# Side-chain recognition between a nanobody and MjaI restriction endonuclease

The target is MjaI restriction endonuclease.

Target sequence: MVVNRTFDGYQSEIQTIYGQLEKILKIKIEPAPDEWDRGYNVDYFIKIKNKYIGLQIKPAGYEYITQIINEREQQKKTHKKFTLKYGGEVFYVISITEGKNKIIHNPEVIEKIKKEIEKLKKS

Starting nanobody, numbered sequentially along the chain: QLQLQESGPGLVKPSETLSLTCTVSGGSISNYRYRWGWIRQPPGKGLEWIGNIYYYGLTTYNPSLENRVTISVDTSKNQFSLKLSSVTAADTAVYYCARSESNRRLLESLDYRGQGTLVTVSS

Predicted structure:
């Protein structure tokens, strides 16, 4: 098996981080266009009115969690550019593999995303 | 105070399905910070992890059992359940339901366990 990819454009799956977030947040999460991936490190987005919340999903192993967290600071410039242009924050979601499944390592980000969704709905 | 209580038949015939329910009281099962699990202890042996479920449907199973095990959750009843198919005498054990933190290794994060229920597989 060379590459395991989620099915684009069909439906969210519980096996993917964005699918898990869709069930938790009860909101549609869409794959980002190629320009957002390349230009802003945004893998997925949530549209709220005319604004966009970005998600960057970073795979990690348990032994590398601290290093991945520290790399988050390096992404601030590209994420700030996204926010200035598209209006929403970009959230850094850490994915670890446990067996055949991916799980969310930093679940506190879920509450931050909920707060941003509510903030943008009211603005 | 959070409490977990196992229920189900204590005697199961070989080749049939073992079925248990864990009722959670004193707290909500719908909490992304935790995962809900089943463990067992065969007579004279150590604890064996069976599997976990997150309230939004994600499951992780012990590879040695995964072809025979199904864990499910009913958030409206604050319950989760175990089905283990095609049982043999080797499946005789005390079965426990348990809670662990979703973002930590299972062995380091088990914080609540039920009293356990003996299930005997016998003709």
């Amino acid at each position: 098996m060379v590459v395991n990819r989620t099915f684009d454009g069909y439906q969210s799956e519980i096996q993917t981080i964005y699918g898990q977030l869709e069930k938790i947040l009860k909101i549609k999460i869409e794959p980002a266009p190629d320009e957002w991936d390349r230009g802003y490190n945004v893998d997925y987005f949530i549209k709220i009115k005319n604004k966009y919340i970005g998600l960057q999903i970073k795979p990690a192993g348990y032994e590398y969690i601290t290093q991945i967290i520290n790399e988050r600071e390096q992404q601030k410039k590209t994420h700030k550019k996204f926010t200035l242009k598209y209006g929403g924050e970009v959230f850094y979601v850490i994915s670890i593999t446990e067996g055949k499944n991916k799980i969310i390592h930093n679940p506190e980000v879920i509450e931050k995303i909920k707060k941003e969704i509510e903030k943008l709905k009211k603005s | 105070q959070l409490q977990l209580q196992e229920s189900g038949p204590g005697l199961v015939k070989p080749s049939e399905t073992l079925s248990l329910t864990c009722t959670v009281s004193g707290g909500s099962i719908s909490n992304y910070r935790y995962r809900w699990g089943w463990i067992r202890q065969p007579p004279g042996k150590g604890l064996e992890w069976i599997g976990n479920i997150y309230y939004y449907g994600l499951t992780t199973y012990n590879p040695s059992l995964e072809n025979r095990v199904t864990i499910s959750v009913d958030t409206s009843k604050n319950q989760f359940s175990l089905k283990l198919s095609s049982v043999t005498a080797a499946d005789t054990a005390v079965y426990y339901c348990a809670r662990s933190e979703s973002n930590r290794r299972l062995l380091e994060s088990l914080d609540y366990r039920g009293q356990g229920t003996l299930v005997t597989v016998s003709s």

All structures here are computer models, and all effects on binding are predicted from them rather than measured.

## 1. Y32E and S102L

The starting nanobody is the first template, the design to be mutated and compared against. It has no reliable placement on the target, so contacts are unknown for Y32 in CDR1 and S102 in CDR3, which become glutamate and leucine. The pair comes out behind in the prediction. This design cannot be placed reliably either, and the effects of the two mutations cannot be separated.

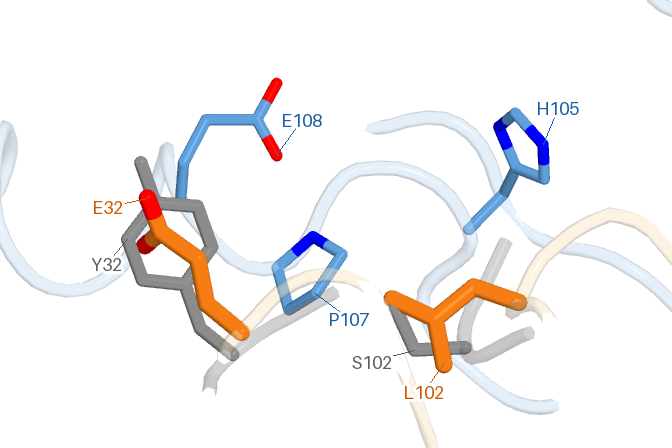
Y32E and S102L near target H105, P107 and E108, with the old binder overlaid on the new pose (old side chains gray, new ones orange, target residues blue). The close-ups each come from a single predicted structure, whose polar contacts are dashed; the description keeps to bonds found in a majority of the models.

## 2. Y56F

Y56F removes the hydroxyl from a CDR2 tyrosine whose partners are unknown. The mutation is predicted to weaken binding. The pose remains uncertain, so contacts offer no explanation.

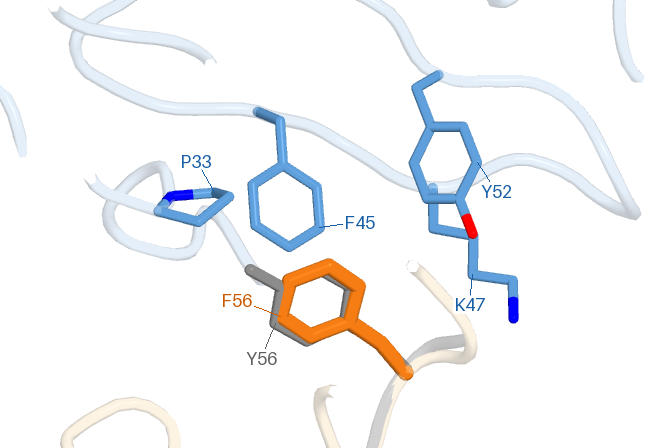
Y56F near target P33, F45, K47 and Y52, with the old binder overlaid on the new pose.

## 3. Y32M

Binder Y32, still without assignable contacts, exchanges its ring for a flexible methionine. The design comes out behind in the prediction. No dependable pose shows why, and the starting sequence remains the template.

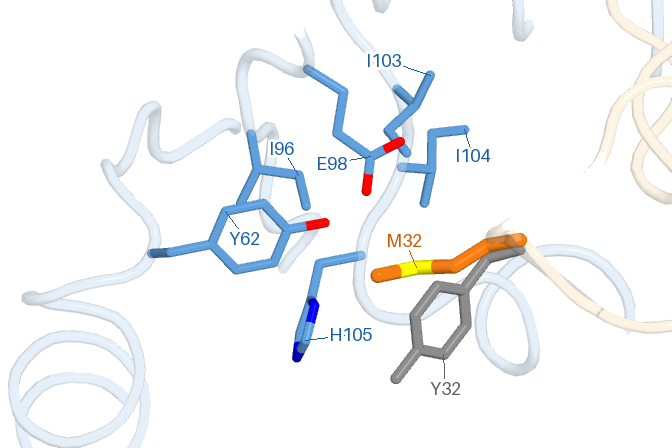
Y32M near target Y62, I96, E98 and I103, with the old binder overlaid on the new pose.

## 4. T60N

In CDR2, T60 has no defined partners and becomes asparagine. This is predicted to strengthen binding, and N60 joins the template. The nanobody can now be placed, with N60 grazing target strand residues E98 and N101. An amide may suit these polar neighbors better than a short, branched threonine, though such light contact is thin evidence.

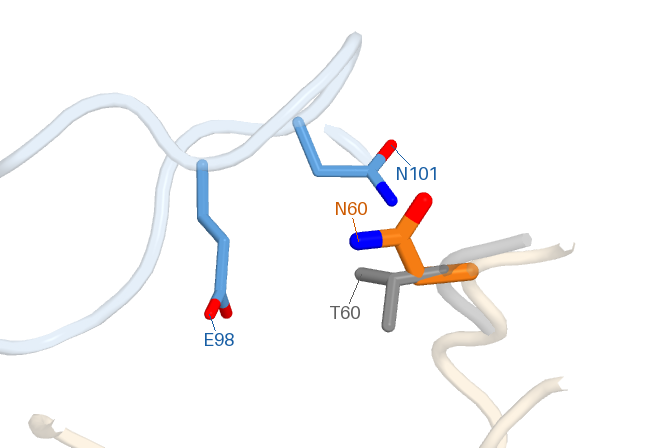
T60N beside target E98 and N101.

## 5. R105Y

R105 in CDR3, which just reaches target E98, becomes tyrosine. The design falls far behind in the prediction and has no trustworthy pose. Opposite charges attract without close packing, so the arginine may contribute more than its marginal contact suggests.

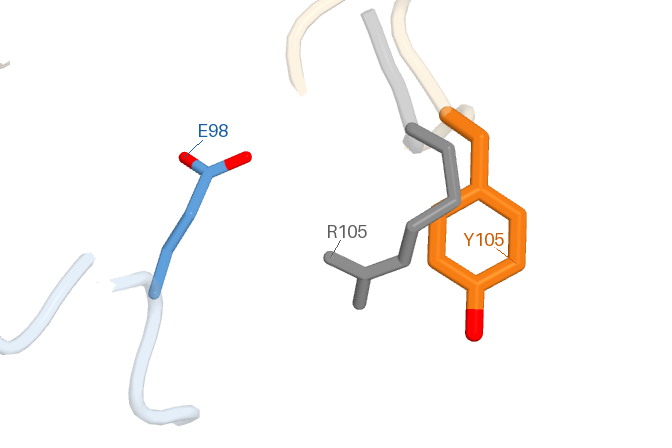
R105Y beside target E98, with the variant overlaid on the template's pose.

## 6. R35K

R35 in CDR1 forms a salt bridge with target E98, and lysine offers the same charge on a shorter side chain. Binding is predicted to weaken greatly. The placement becomes uncertain. In this template, arginine's reach or broad hydrogen-bonding group may help hold the glutamate.

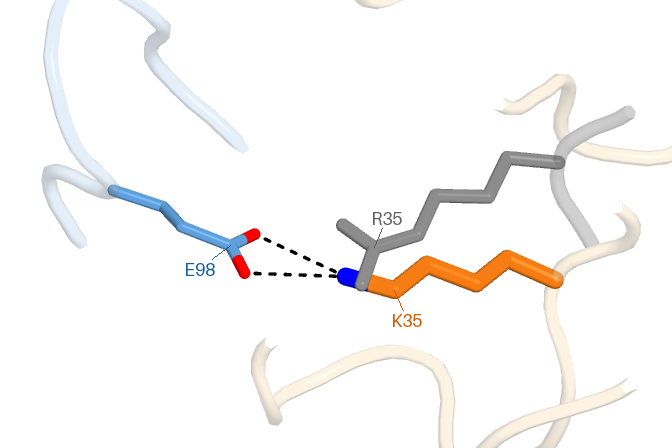
R35K beside target E98.

## 7. R105N

A small, neutral asparagine replaces binder R105, at the fringe of target E98. The prediction puts this design far behind, with no settled pose. Aromatic and small polar replacements now fare alike, which points to the lost positive charge as a likely cause.

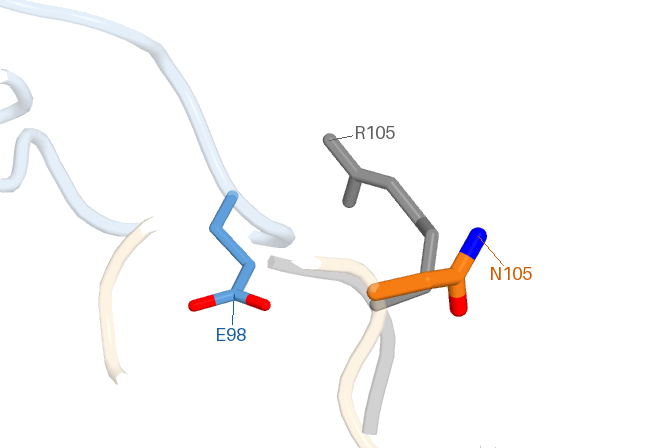
R105N beside target E98, with the variant overlaid on the template's pose.

## 8. Y32V

Binder Y32 now rests against target I24, P107 and I110 and hydrogen-bonds to target E111. Changing it to valine is predicted to weaken binding sharply. The new contacts cannot be assigned. Valine is nonpolar but lacks the ring and hydroxyl, on which this particular template may depend.

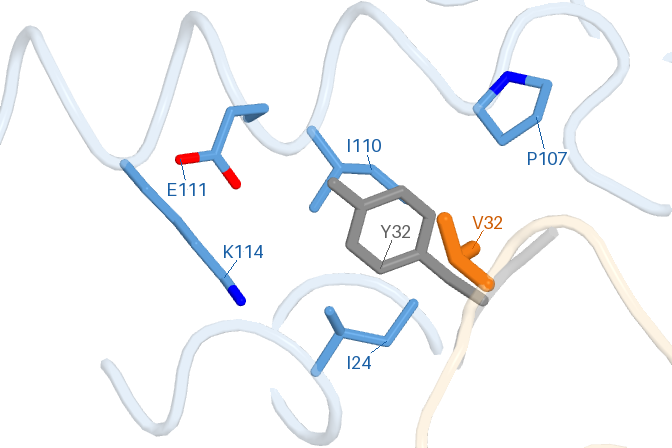
Y32V among target I24, P107, I110 and E111, with the variant overlaid on the template's pose.

## 9. Y54V

Y54 in CDR2, which lies against target I103, becomes valine. The design comes out behind in the prediction, and its position on the target is unclear. A short side chain probably cannot cover the strand isoleucine as the ring does.

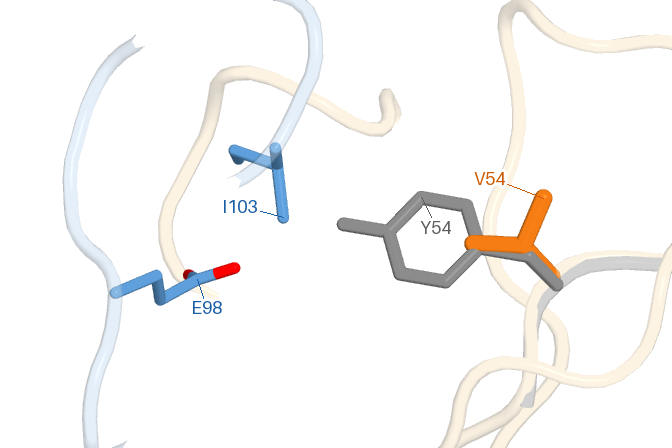
Y54V near target E98 and I103, with the variant overlaid on the template's pose.

## 10. Y32Q

Glutamine replaces binder Y32, the partner of target I24, P107, I110 and E111. Predicted binding is much weaker, and no reliable pose emerges. Glutamine can form hydrogen bonds, but it is probably a poor match for the nonpolar part of this helical surface.

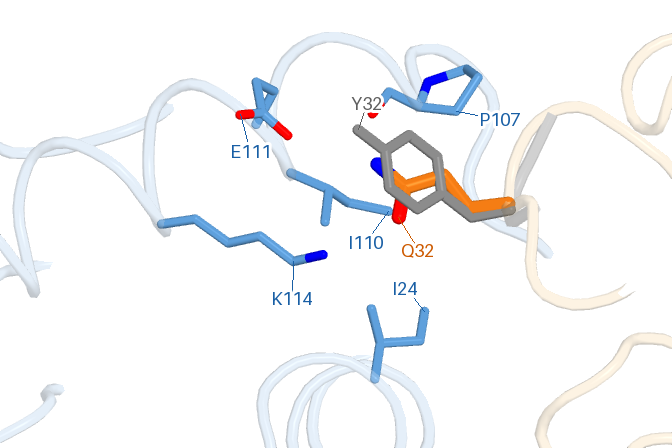
Y32Q among target I24, P107, I110 and E111, with the variant overlaid on the template's pose.

## 11. S102V

S102 in CDR3 brushes target I103 and P107 and is changed to valine. The design comes out ahead in the prediction and becomes the template. V102 makes only light contact with target I103 and I104. Elsewhere, binder L58 gains packing against target Q15, while binder N103 loses a hydrogen bond to the backbone of target H105. Valine plausibly suits the isoleucines better than serine does, but the contacts do not fully explain the gain.

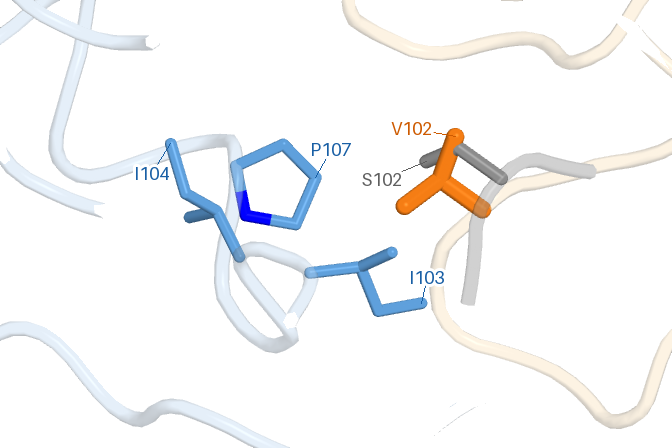
S102V beside target I103, I104 and P107.

## 12. R33F

R33 in CDR1, in glancing contact with target P107, becomes phenylalanine. The mutation is predicted to strengthen binding and is carried forward. F33 packs along the target helix at P107, E108 and E111. Although the glutamates might seem to call for arginine, a flat ring probably gains more by covering the proline and the carbon stems of the acidic side chains.

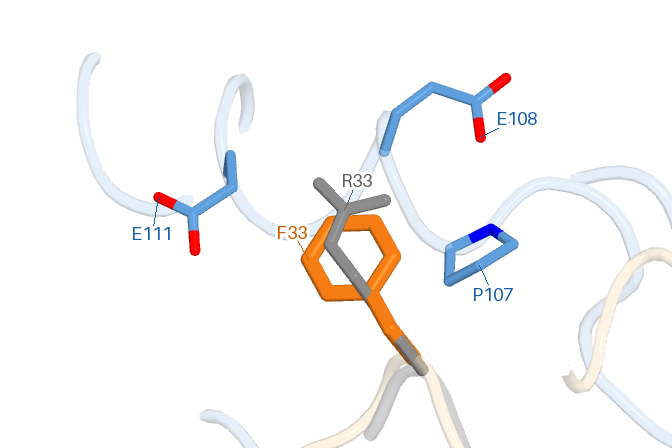
R33F beside target P107, E108 and E111.

## 13. Y32V and R35K

In the template, binder Y32 contacts target I24, I110 and E111, hydrogen-bonding to the last, while binder R35 packs and forms a salt bridge with target E98. They become valine and lysine together. The pair comes out ahead in the prediction, and both mutations are kept.

V32 retains the packing against the two isoleucines, and K35 retains the salt bridge. Binder Y54 gains packing against target E98, and binder N103 gains hydrogen bonds to the backbone and side chain of target H105. In exchange, binder Y56 loses its packing against target K23, and binder N60 loses the hydrogen bonds it has by now formed to target E98 and N101.

Each mutation alone falls far behind in an earlier template. F33 and V102 may now supply enough support to allow smaller side chains, or the two mutations may let the interface settle only when combined. These designs do not distinguish the possibilities.

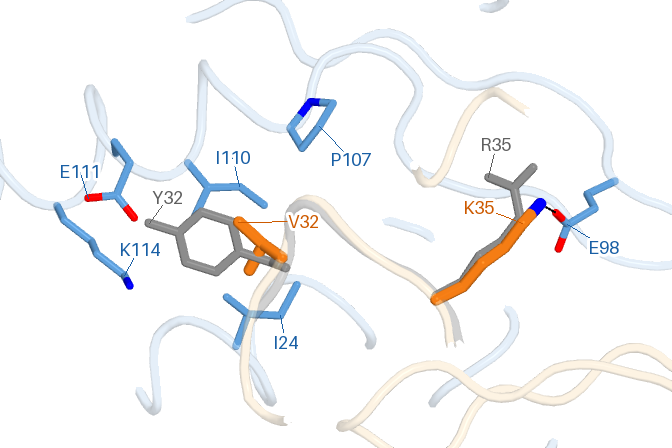
Y32V and R35K with target I24, E98, P107, I110 and E111.

## 14. Y55L and N103Q

Y55 in CDR2, which skims target I24, becomes leucine. N103 in CDR3, which packs against target H105 and hydrogen-bonds to its backbone and side chain, becomes glutamine. Together they are predicted to weaken binding greatly, and the pose is unresolved. Glutamine's extra methylene could misalign the hydrogen bonds, but the loss of the tyrosine may also be responsible.

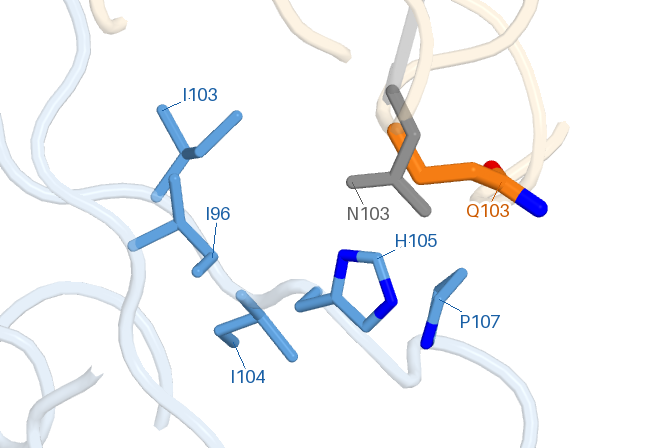
N103Q near target I96, I103, I104, H105 and P107.

## 15. L58Y

L58 in CDR2 sits against target I14 and N101 and is enlarged to tyrosine. This design lands far behind in the prediction and cannot be placed with confidence. The rigid ring may be too long for a space that accommodates leucine.

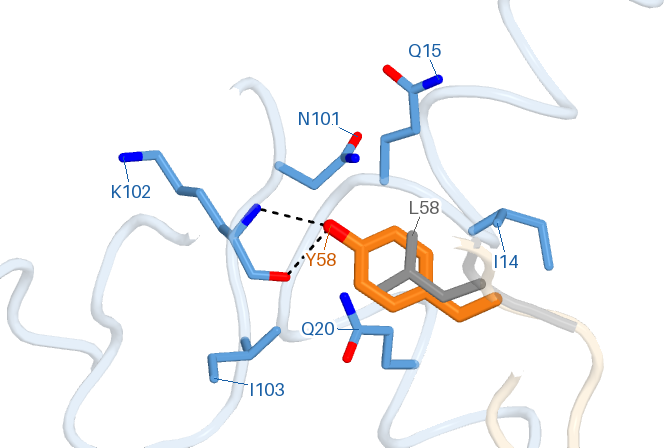
L58Y near target I14, Q15, Q20 and N101.

## 16. Y54D

Binder Y54 covers target E98 and I103 and hydrogen-bonds to the glutamate. With aspartate in its place, binding is predicted to be much weaker, and no dependable pose remains. As with valine at this position, the lost ring probably costs packing. A negative charge beside target E98 may add repulsion.

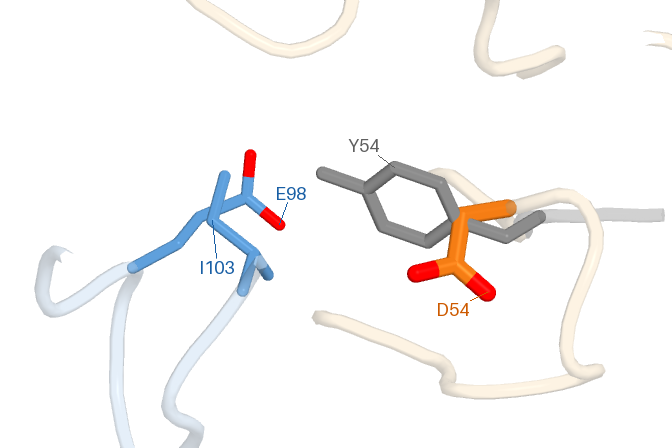
Y54D near target E98 and I103, with the variant overlaid on the template's pose.

## What the target wants from a binder

Design 13 is the best of the series, carrying Y32V, R33F, R35K, T60N and S102V. It comes out far ahead of the starting nanobody in the prediction, with a confidently modelled interface.

Its sequence: QLQLQESGPGLVKPSETLSLTCTVSGGSISNVFYKWGWIRQPPGKGLEWIGNIYYYGLTNYNPSLENRVTISVDTSKNQFSLKLSSVTAADTAVYYCARSEVNRRLLESLDYRGQGTLVTVSS

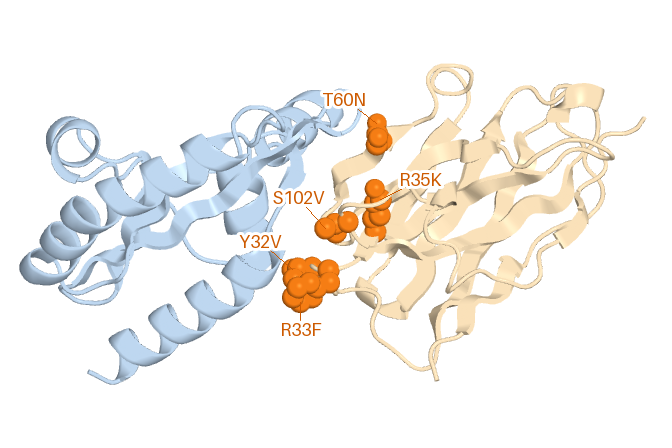
The whole final complex, with the target pale blue, the binder pale orange and side chains that differ from the start as orange spheres.

The predictions favor nonpolar cover for the target's helices. Binder V32 meets target I24 and I110, binder F33 lies on target P107 and E108, and binder V102 also packs against that proline. Binder Y56 covers target I14, Q20 and I24, while binder L58 fits against target I14 and N101.

Along the target's strands and loops, they favor complementary charges and well-placed hydrogen bonds. Target E98 is met by a positive side chain at binder position 35, an asparagine at 60 and a tyrosine at 54 that also covers target I103. Binder N103 hydrogen-bonds to target H105, the backbone of binder T59 bonds to target N101, and framework E66 forms a salt bridge with target K100.

The predictions disfavor valine or aspartate at binder position 54, tyrosine at 58, glutamine or methionine at 32, neutral replacements for R105, removal of the Y56 hydroxyl, and Y55L combined with N103Q. Each preference belongs to the template in which it is tested: valine at 32 and lysine at 35 are favored here only as a pair, with F33 and V102 already in place.